# Designing a nanobody against a bacterial acyl-CoA thioesterase

This site on a bacterial acyl-CoA thioesterase poses a problem of mixed chemistry. Its strands expose backbone groups that need hydrogen-bond partners, alongside aliphatic side chains that favor burial, and charged residues lie among them and on the neighboring helices and loops. A binder has to cover the nonpolar surface without stranding polar groups away from water.

Target sequence: MSSKLIHPLRVRYAECDPQGVVFNSRYLEYFDVALTELWREALGSYEDVMEELEVDLLVAEAGVRYRSPLRFDEEFEIHAVVSRLGTTSTTIAIAIMRGDEQVAEGELRHVFVHRGTAAKTAIPERVRTALSAYGEESPQPIR

Starting nanobody sequence: DVQLVESGGGLVQPGGSLRLSCAASESIPEWIALAWYRQGPGEQRELVAVIQTGGRTYYADSVKGRFTISRDNAKNMVYLLMSNLRPEDTAVYYCNRLFEEPWGQGTQVTVSS

Co-folded model of the target and the binder:
């Protein structure tokens, strides 16, 4: 069974407009938290692994879809899985959950580059193996 | 799709500065990473600078501290400010989405006495 990141947060005042609604731009920051926490669970220290393997990750593309607003002081969870492992790139699928309600969703696509030269490079095997445990849930045995 | 057209190249002395511009034919969502590349004589095209989703920048070691990438979404522009230029920076410079094709014509930068 694949792992899924689940990371709890609470909306802070600085994240909100004057009506107490989270600014749309803040959701990309929540997605960045998802990346960092998923790497920490899968691989340990994000920075240490990147330095050891001499790679960097570049965010090539993101997408966010908003369904319902988050408001000041609400508790929510970031849920994330690895939806694609390519040769040089990964895609992380993210859902923002307030209880059982999915209030937003999206994805981050990252490309691996060699640290320093910025040349596109294959996903290191250690990283590929670790991230494969966070793949999208396999089809459940149903009907 | 969006066309990206480079301009602002020219001849400059070592130690000089130059600002390259990249005009997009239409608005590019700010969550799409944009980059500058260069190709020197007889060399492979290489990544120089990236402005990522959320505005974070990334630079190849060869240009860190000398080059600055920026974007102006209201004007559909991406810029590369190049300072303290060296003869080794002589190249055709290209703007594109990160690791995407096709390539434009580029803009020539020549650093020479």
């Amino acid at each position: 069974m694949s792992s899924k990141l689940i990371h709890p947060l609470r909306v802070r005042y600085a994240e909100c407009d004057p009506q107490g609604v989270v600014f749309n731009s803040r959701y990309l920051e929540y997605f960045d938290v998802a990346l960092t926490e998923l790497w920490r669970e899968a691989l340990g220290s994000y920075e240490d692994v990147m330095e050891e393997l001499e790679v960097d990750l570049l965010v090539a593309e993101a997408g966010v879809r908003y369904r319902s607003p988050l408001r000041f002081d609400e508790e929510f969870e970031i849920h994330a899985v690895v939806s694609r492992l390519g040769t040089t790139s990964t895609t992380i699928a993210i859902a923002i959950m307030r209880g059982d309600e999915q209030v937003a969703e999206g994805e981050l696509r990252h490309v691996f580059v060699h640290r320093g030269t910025a040349a596109k490079t294959a996903i290191p095997e250690r990283v590929r193996t670790a991230l494969s445990a966070y793949g999208e849930e396999s089809p459940q045995p149903i009907r | 799709d969006v066309q990206l057209v480079e301009s602002g190249g020219g001849l400059v002395q070592p130690g000089g500065s130059l600002r390259l511009s990249c005009a997009a034919s239409e608005s590019i969502p700010e969550w799409i990473a944009l980059a500058w590349y260069r190709q020197g004589p007889g060399e492979q095209r290489e990544l120089v600078a990236v402005i990522q989703t959320g505005g974070r920048t990334y630079y190849a070691d060869s240009v860190k501290g000398r080059f600055t990438i920026s974007r102006d979404n209201a004007k559909n522009m991406v810029y590369l400010l190049m300072s303290n230029l060296r003869p080794e920076d002589t190249a055709v410079y290209y703007c594109n989405r990160l690791f995407e094709e096709p390539w434009g014509q580029g803009t020539q930068v020549t650093v020479s006495s």

Every structure and effect here comes from a computer model of the interface, not from measurement. Residues are numbered sequentially along each chain rather than by an antibody convention. Each step mutates the best design so far and is compared with it.

1. A33L+Q52Y changes the binder's CDR1 and CDR2. A33 rests on target A60 and shares a backbone hydrogen bond with it, while Q52 lies against target L58 and hydrogen-bonds to the backbone of target V59. The variant is predicted to bind far more weakly and is dropped. It has no reliable modelled pose. Larger side chains may crowd the strand, but neither mutation can be blamed individually.

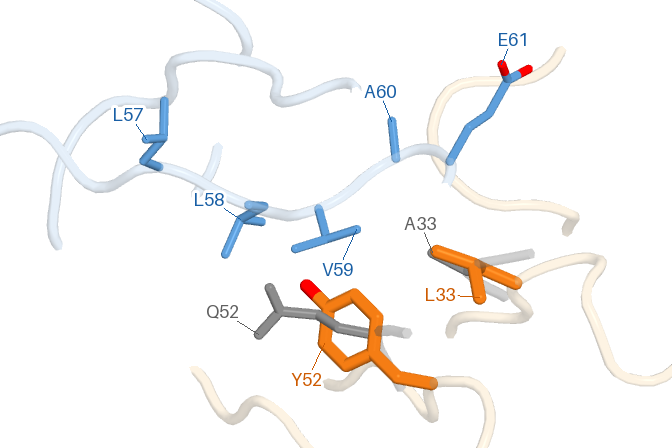
Binder mutations Q52Y and A33L beside target L58, V59 and A60, with old side chains gray, new ones orange and target residues blue. These views use one predicted model apiece and draw its polar contacts as dashes; a bond that most other predictions lack is treated as absent in the text.

2. Q52N shortens the binder side chain that reaches target L58 and V59, keeping its amide. The predicted loss is large, so Q52 stays. The complex cannot be placed with confidence, but asparagine plausibly falls short of the backbone that glutamine bonds to.

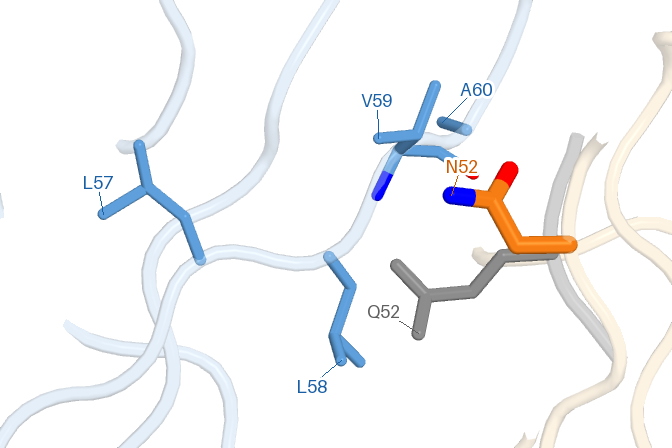
Q52N, with the variant laid onto the earlier design's pose, near target L58 and V59.

3. W31T+E100V replaces binder W31, which touches target A62 and pairs with its backbone, and binder E100, which forms a salt bridge with target R109. This design is predicted to bind far more tightly, and both mutations are carried forward. T31 keeps the A62 contacts and adds a hydrogen bond to that backbone, V100 makes no lasting contact, and binder L98 now reaches target V111. A small polar residue may fit the strand better, although this step cannot divide the credit.

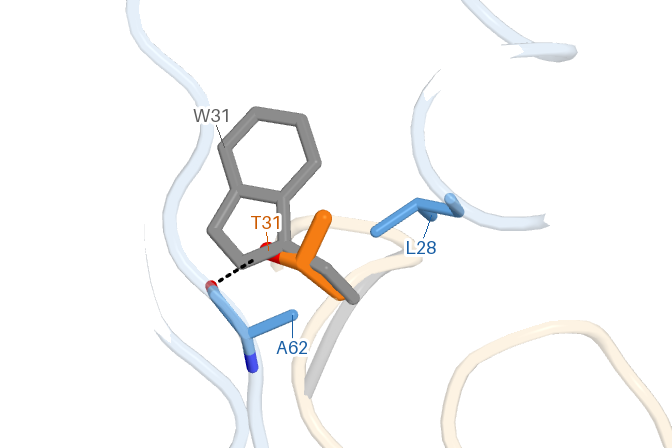
W31T beside target L28 and A62.

4. Y58T alters a binder CDR2 tyrosine that hydrogen-bonds to target D56 and lies across target D56, L58, V113 and A118. It is predicted to destabilize the complex greatly and is discarded. Threonine retains only the L58 contact, presumably because it is too short to span the patch.

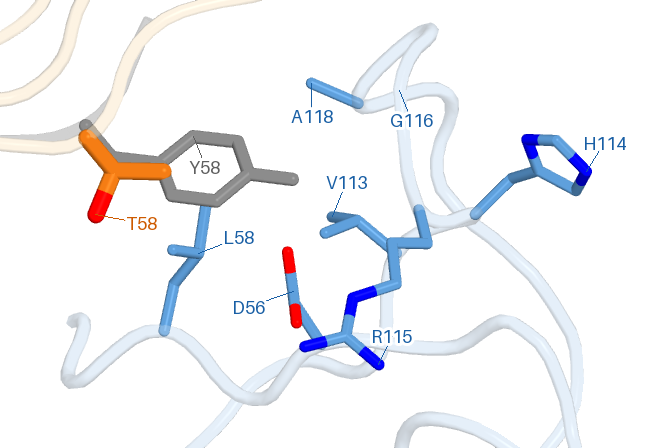
Y58T with target D56, L58, V113 and A118.

5. I32T puts a smaller, polar side chain where binder I32 leans on target E61. Predicted binding is essentially unchanged, and I32 is retained. Threonine only grazes target A60 and E61, which suggests that the isoleucine contact contributes little.

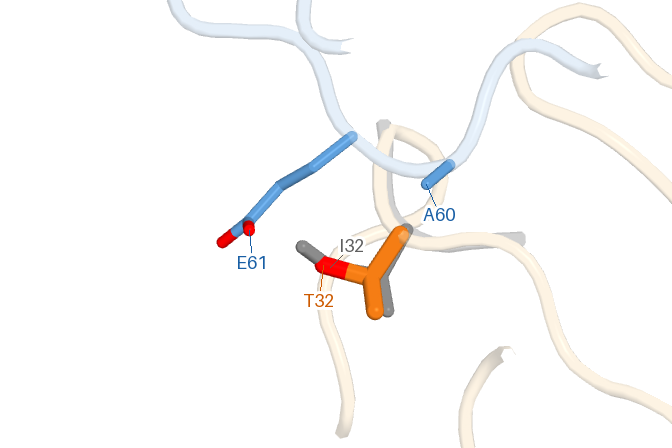
I32T next to target A60 and E61.

6. F99R introduces a positive charge in the binder's CDR3, where the phenyl ring covers target V111, V113 and K120. The result is a large predicted loss, and F99 stays. No dependable pose emerges, but arginine would likely be a poor partner for two valines and a lysine.

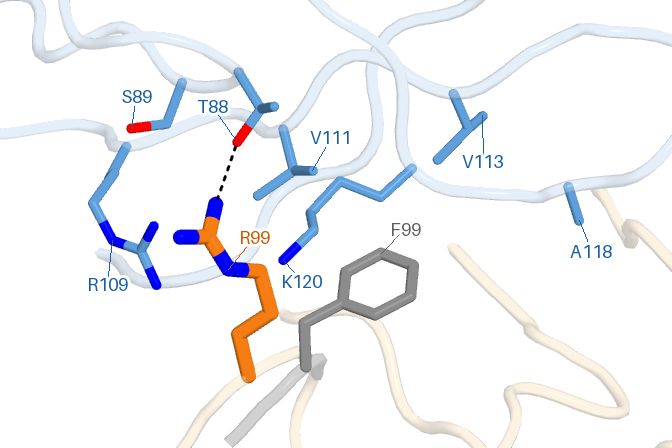
F99R among target R109, V111, V113 and K120.

7. T31D+T53M exchanges two binder threonines. T31 touches and hydrogen-bonds to target A62, while T53 sits against target V59 and bonds to the backbones of target V59 and E61. The pair is predicted to bind more weakly and is not kept. D31 lacks the extra bond to A62, and M53 trades its hydrogen bonds for packing against target L28, V59, A62 and L108. From this step alone, either change could be responsible.

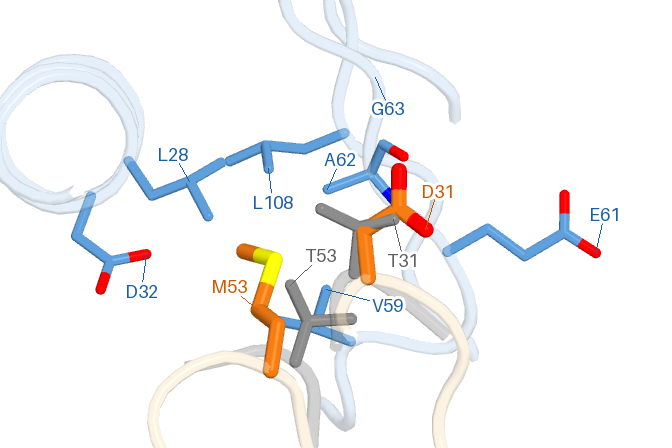
T53M and T31D with target L28, V59, E61, A62 and L108.

8. Y58I substitutes a branched hydrocarbon for the binder ring that spans target D56, L58, V113 and A118. Predicted binding is much weaker, so tyrosine remains. Like threonine, isoleucine reaches only L58, so hydrophobicity alone appears insufficient.

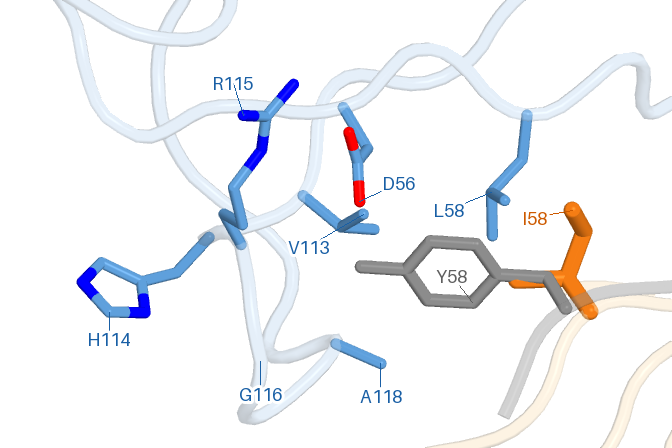
Y58I with target D56, L58, V113 and A118.

9. A33L+T53V enlarges binder A33, which sits on target A60, and removes the hydroxyl of binder T53, which contacts target V59 and E61. Together they are predicted to destabilize the complex severely, and neither is kept. There is no trustworthy pose to inspect. Both variants containing A33L fare this way, hinting that leucine does not fit, though neither isolates it.

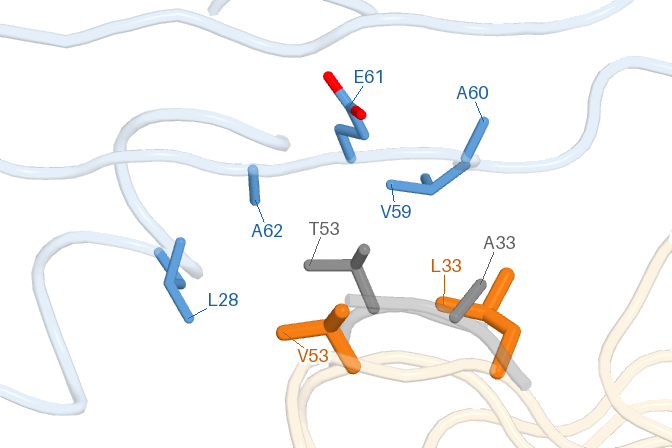
T53V and A33L along target V59, A60, E61 and A62.

10. Y58N offers a short amide in place of the binder tyrosine that bonds to target D56 and covers the adjacent nonpolar patch. Another large predicted loss leaves Y58 in place. Asparagine keeps a hydrogen bond to D56 and touches target L58, as binder V50 now does, but misses target V113 and A118. The three replacements together suggest that the ring's reach and broad surface are what matter.

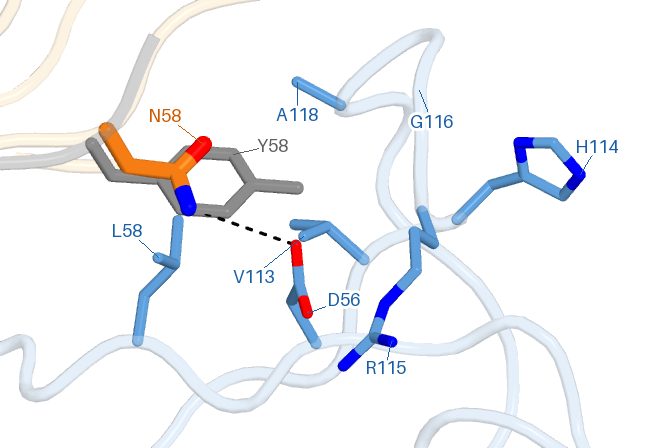
Y58N with target D56, L58, V113 and A118.

11. T53M, now alone, replaces the binder threonine bonded to the backbones of target V59 and E61. It is predicted to bind more tightly and becomes the best design so far. Methionine settles against target L28, V59 and L108, while binder I32 loses touch with E61. Burial in this nonpolar cluster apparently outweighs the lost hydrogen bonds. The comparison also points to T31D as the liability in step 7.

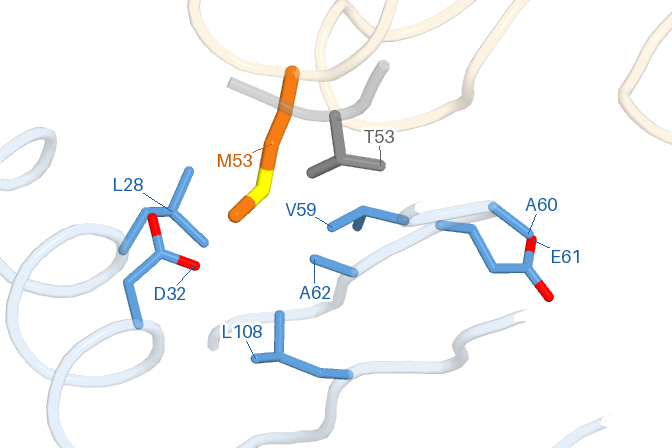
T53M among target L28, V59, E61 and L108.

12. T31W restores the binder's original tryptophan, where threonine now touches target L28 and A62 and bonds to the A62 backbone. The reversal brings a large predicted loss, so T31 stays. Tryptophan keeps the hydrogen bonds but lacks the L28 contact. Binder Y58 loses target A118 and binder L98 loses target V111, although binder I32 and M53 gain target E61 and A62, respectively. Threonine's advantage therefore seems to lie in its compactness, which may let the whole interface seat better.

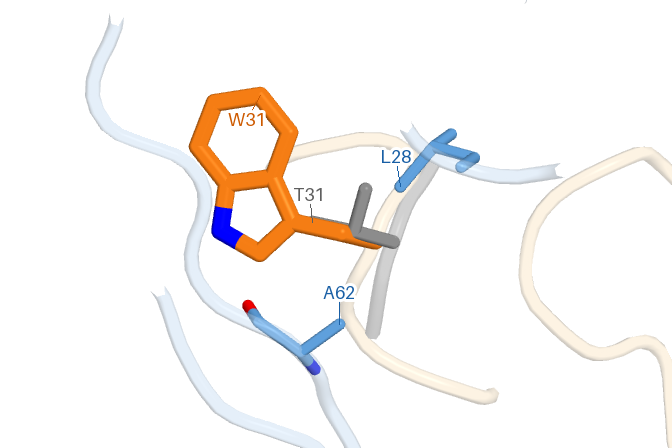
T31W beside target L28 and A62.

13. F99E places a negative charge where the binder's ring meets target V111, V113 and K120. The variant is predicted to bind far more weakly and is set aside. Glutamate forms a salt bridge with K120 but leaves both valines, and among other shifts, binder L98 and M53 lose target V111 and L108, respectively. An ion pair apparently cannot repay the lost nonpolar packing.

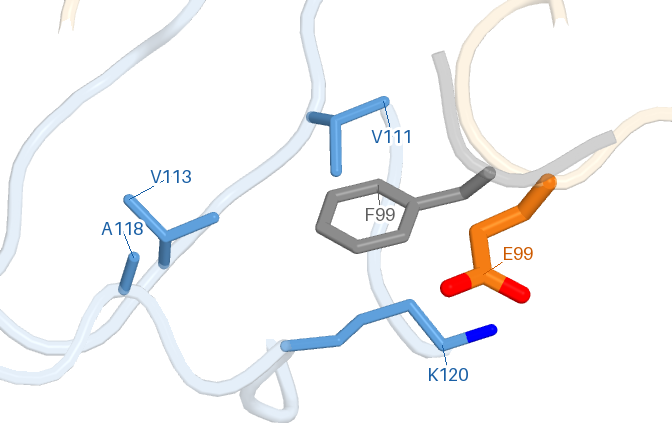
F99E facing target V111, V113 and K120.

14. V50F enlarges a binder CDR2 residue that only brushes target L58. It is predicted to destabilize the complex greatly, and V50 is retained. Without a credible pose, contacts cannot explain the result, though there may simply be no room for a ring.

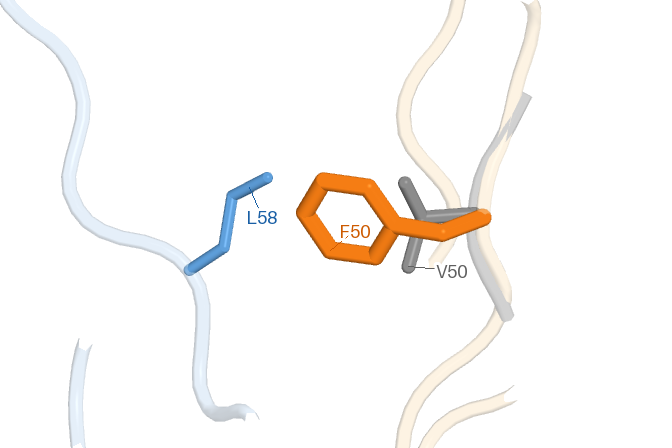
V50F, with the variant laid onto the earlier design's pose, near target L58.

15. G54L adds a side chain to a binder CDR2 glycine that has no persistent target contact. The outcome is a predicted gain, and the mutation is carried forward. Leucine lies against helical target residues L28 and E29, probably extending the nonpolar contact made by binder M53.

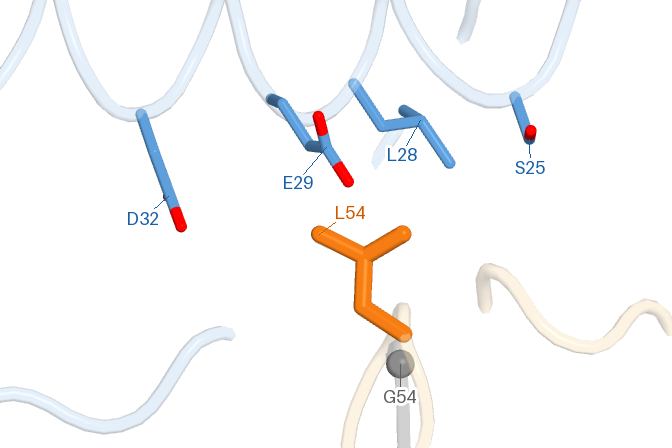
G54L beside target S25, L28, E29 and D32.

16. L54M+F99G changes the binder leucine on target L28 and E29 and removes the binder ring from target V111, V113 and K120. The combination is predicted to bind more weakly and is dropped. M54 keeps the same partners, whereas G99 has no stable contact, making the missing ring the likelier cause. Binder R97 also no longer sits near the like charge of target R109, which might soften the loss.

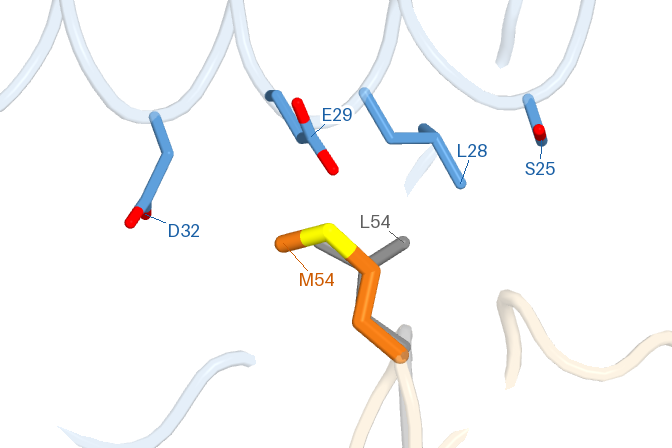
L54M beside target S25, L28, E29 and D32.

The best design overall comes from step 15 and carries W31T+T53M+G54L+E100V. It has a confidently modelled interface and is predicted to bind far more tightly than the starting nanobody.

Final sequence: DVQLVESGGGLVQPGGSLRLSCAASESIPETIALAWYRQGPGEQRELVAVIQMLGRTYYADSVKGRFTISRDNAKNMVYLLMSNLRPEDTAVYYCNRLFVEPWGQGTQVTVSS

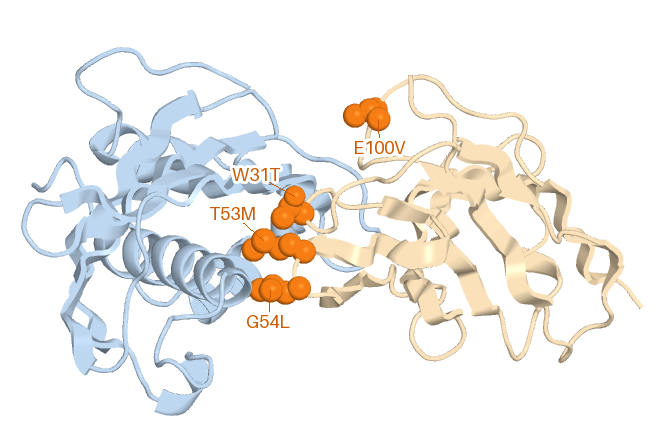
The whole final complex, with the target pale blue, the binder pale orange and side chains that differ from the start as orange spheres.

For this target, the predictions favor a binder that hydrogen-bonds to the exposed strand and covers the nonpolar surface around it. Along target V59 to A62, that means a compact threonine at binder position 31, glutamine's reach at 52, and probably a small residue at 33. Around target L28, it means aliphatic bulk, supplied by binder M53 and L54. Over target L58, V111 and V113, the predictions favor the aromatic rings of binder Y58 and F99, with binder L98 alongside.

The final model also has salt bridges from binder R56 to target D32 and from binder R97 to target E61, but no step tests them. The predictions argue against short side chains at binder position 58, either charge at 99, aspartate or tryptophan at 31, and added bulk at 50 and probably 33.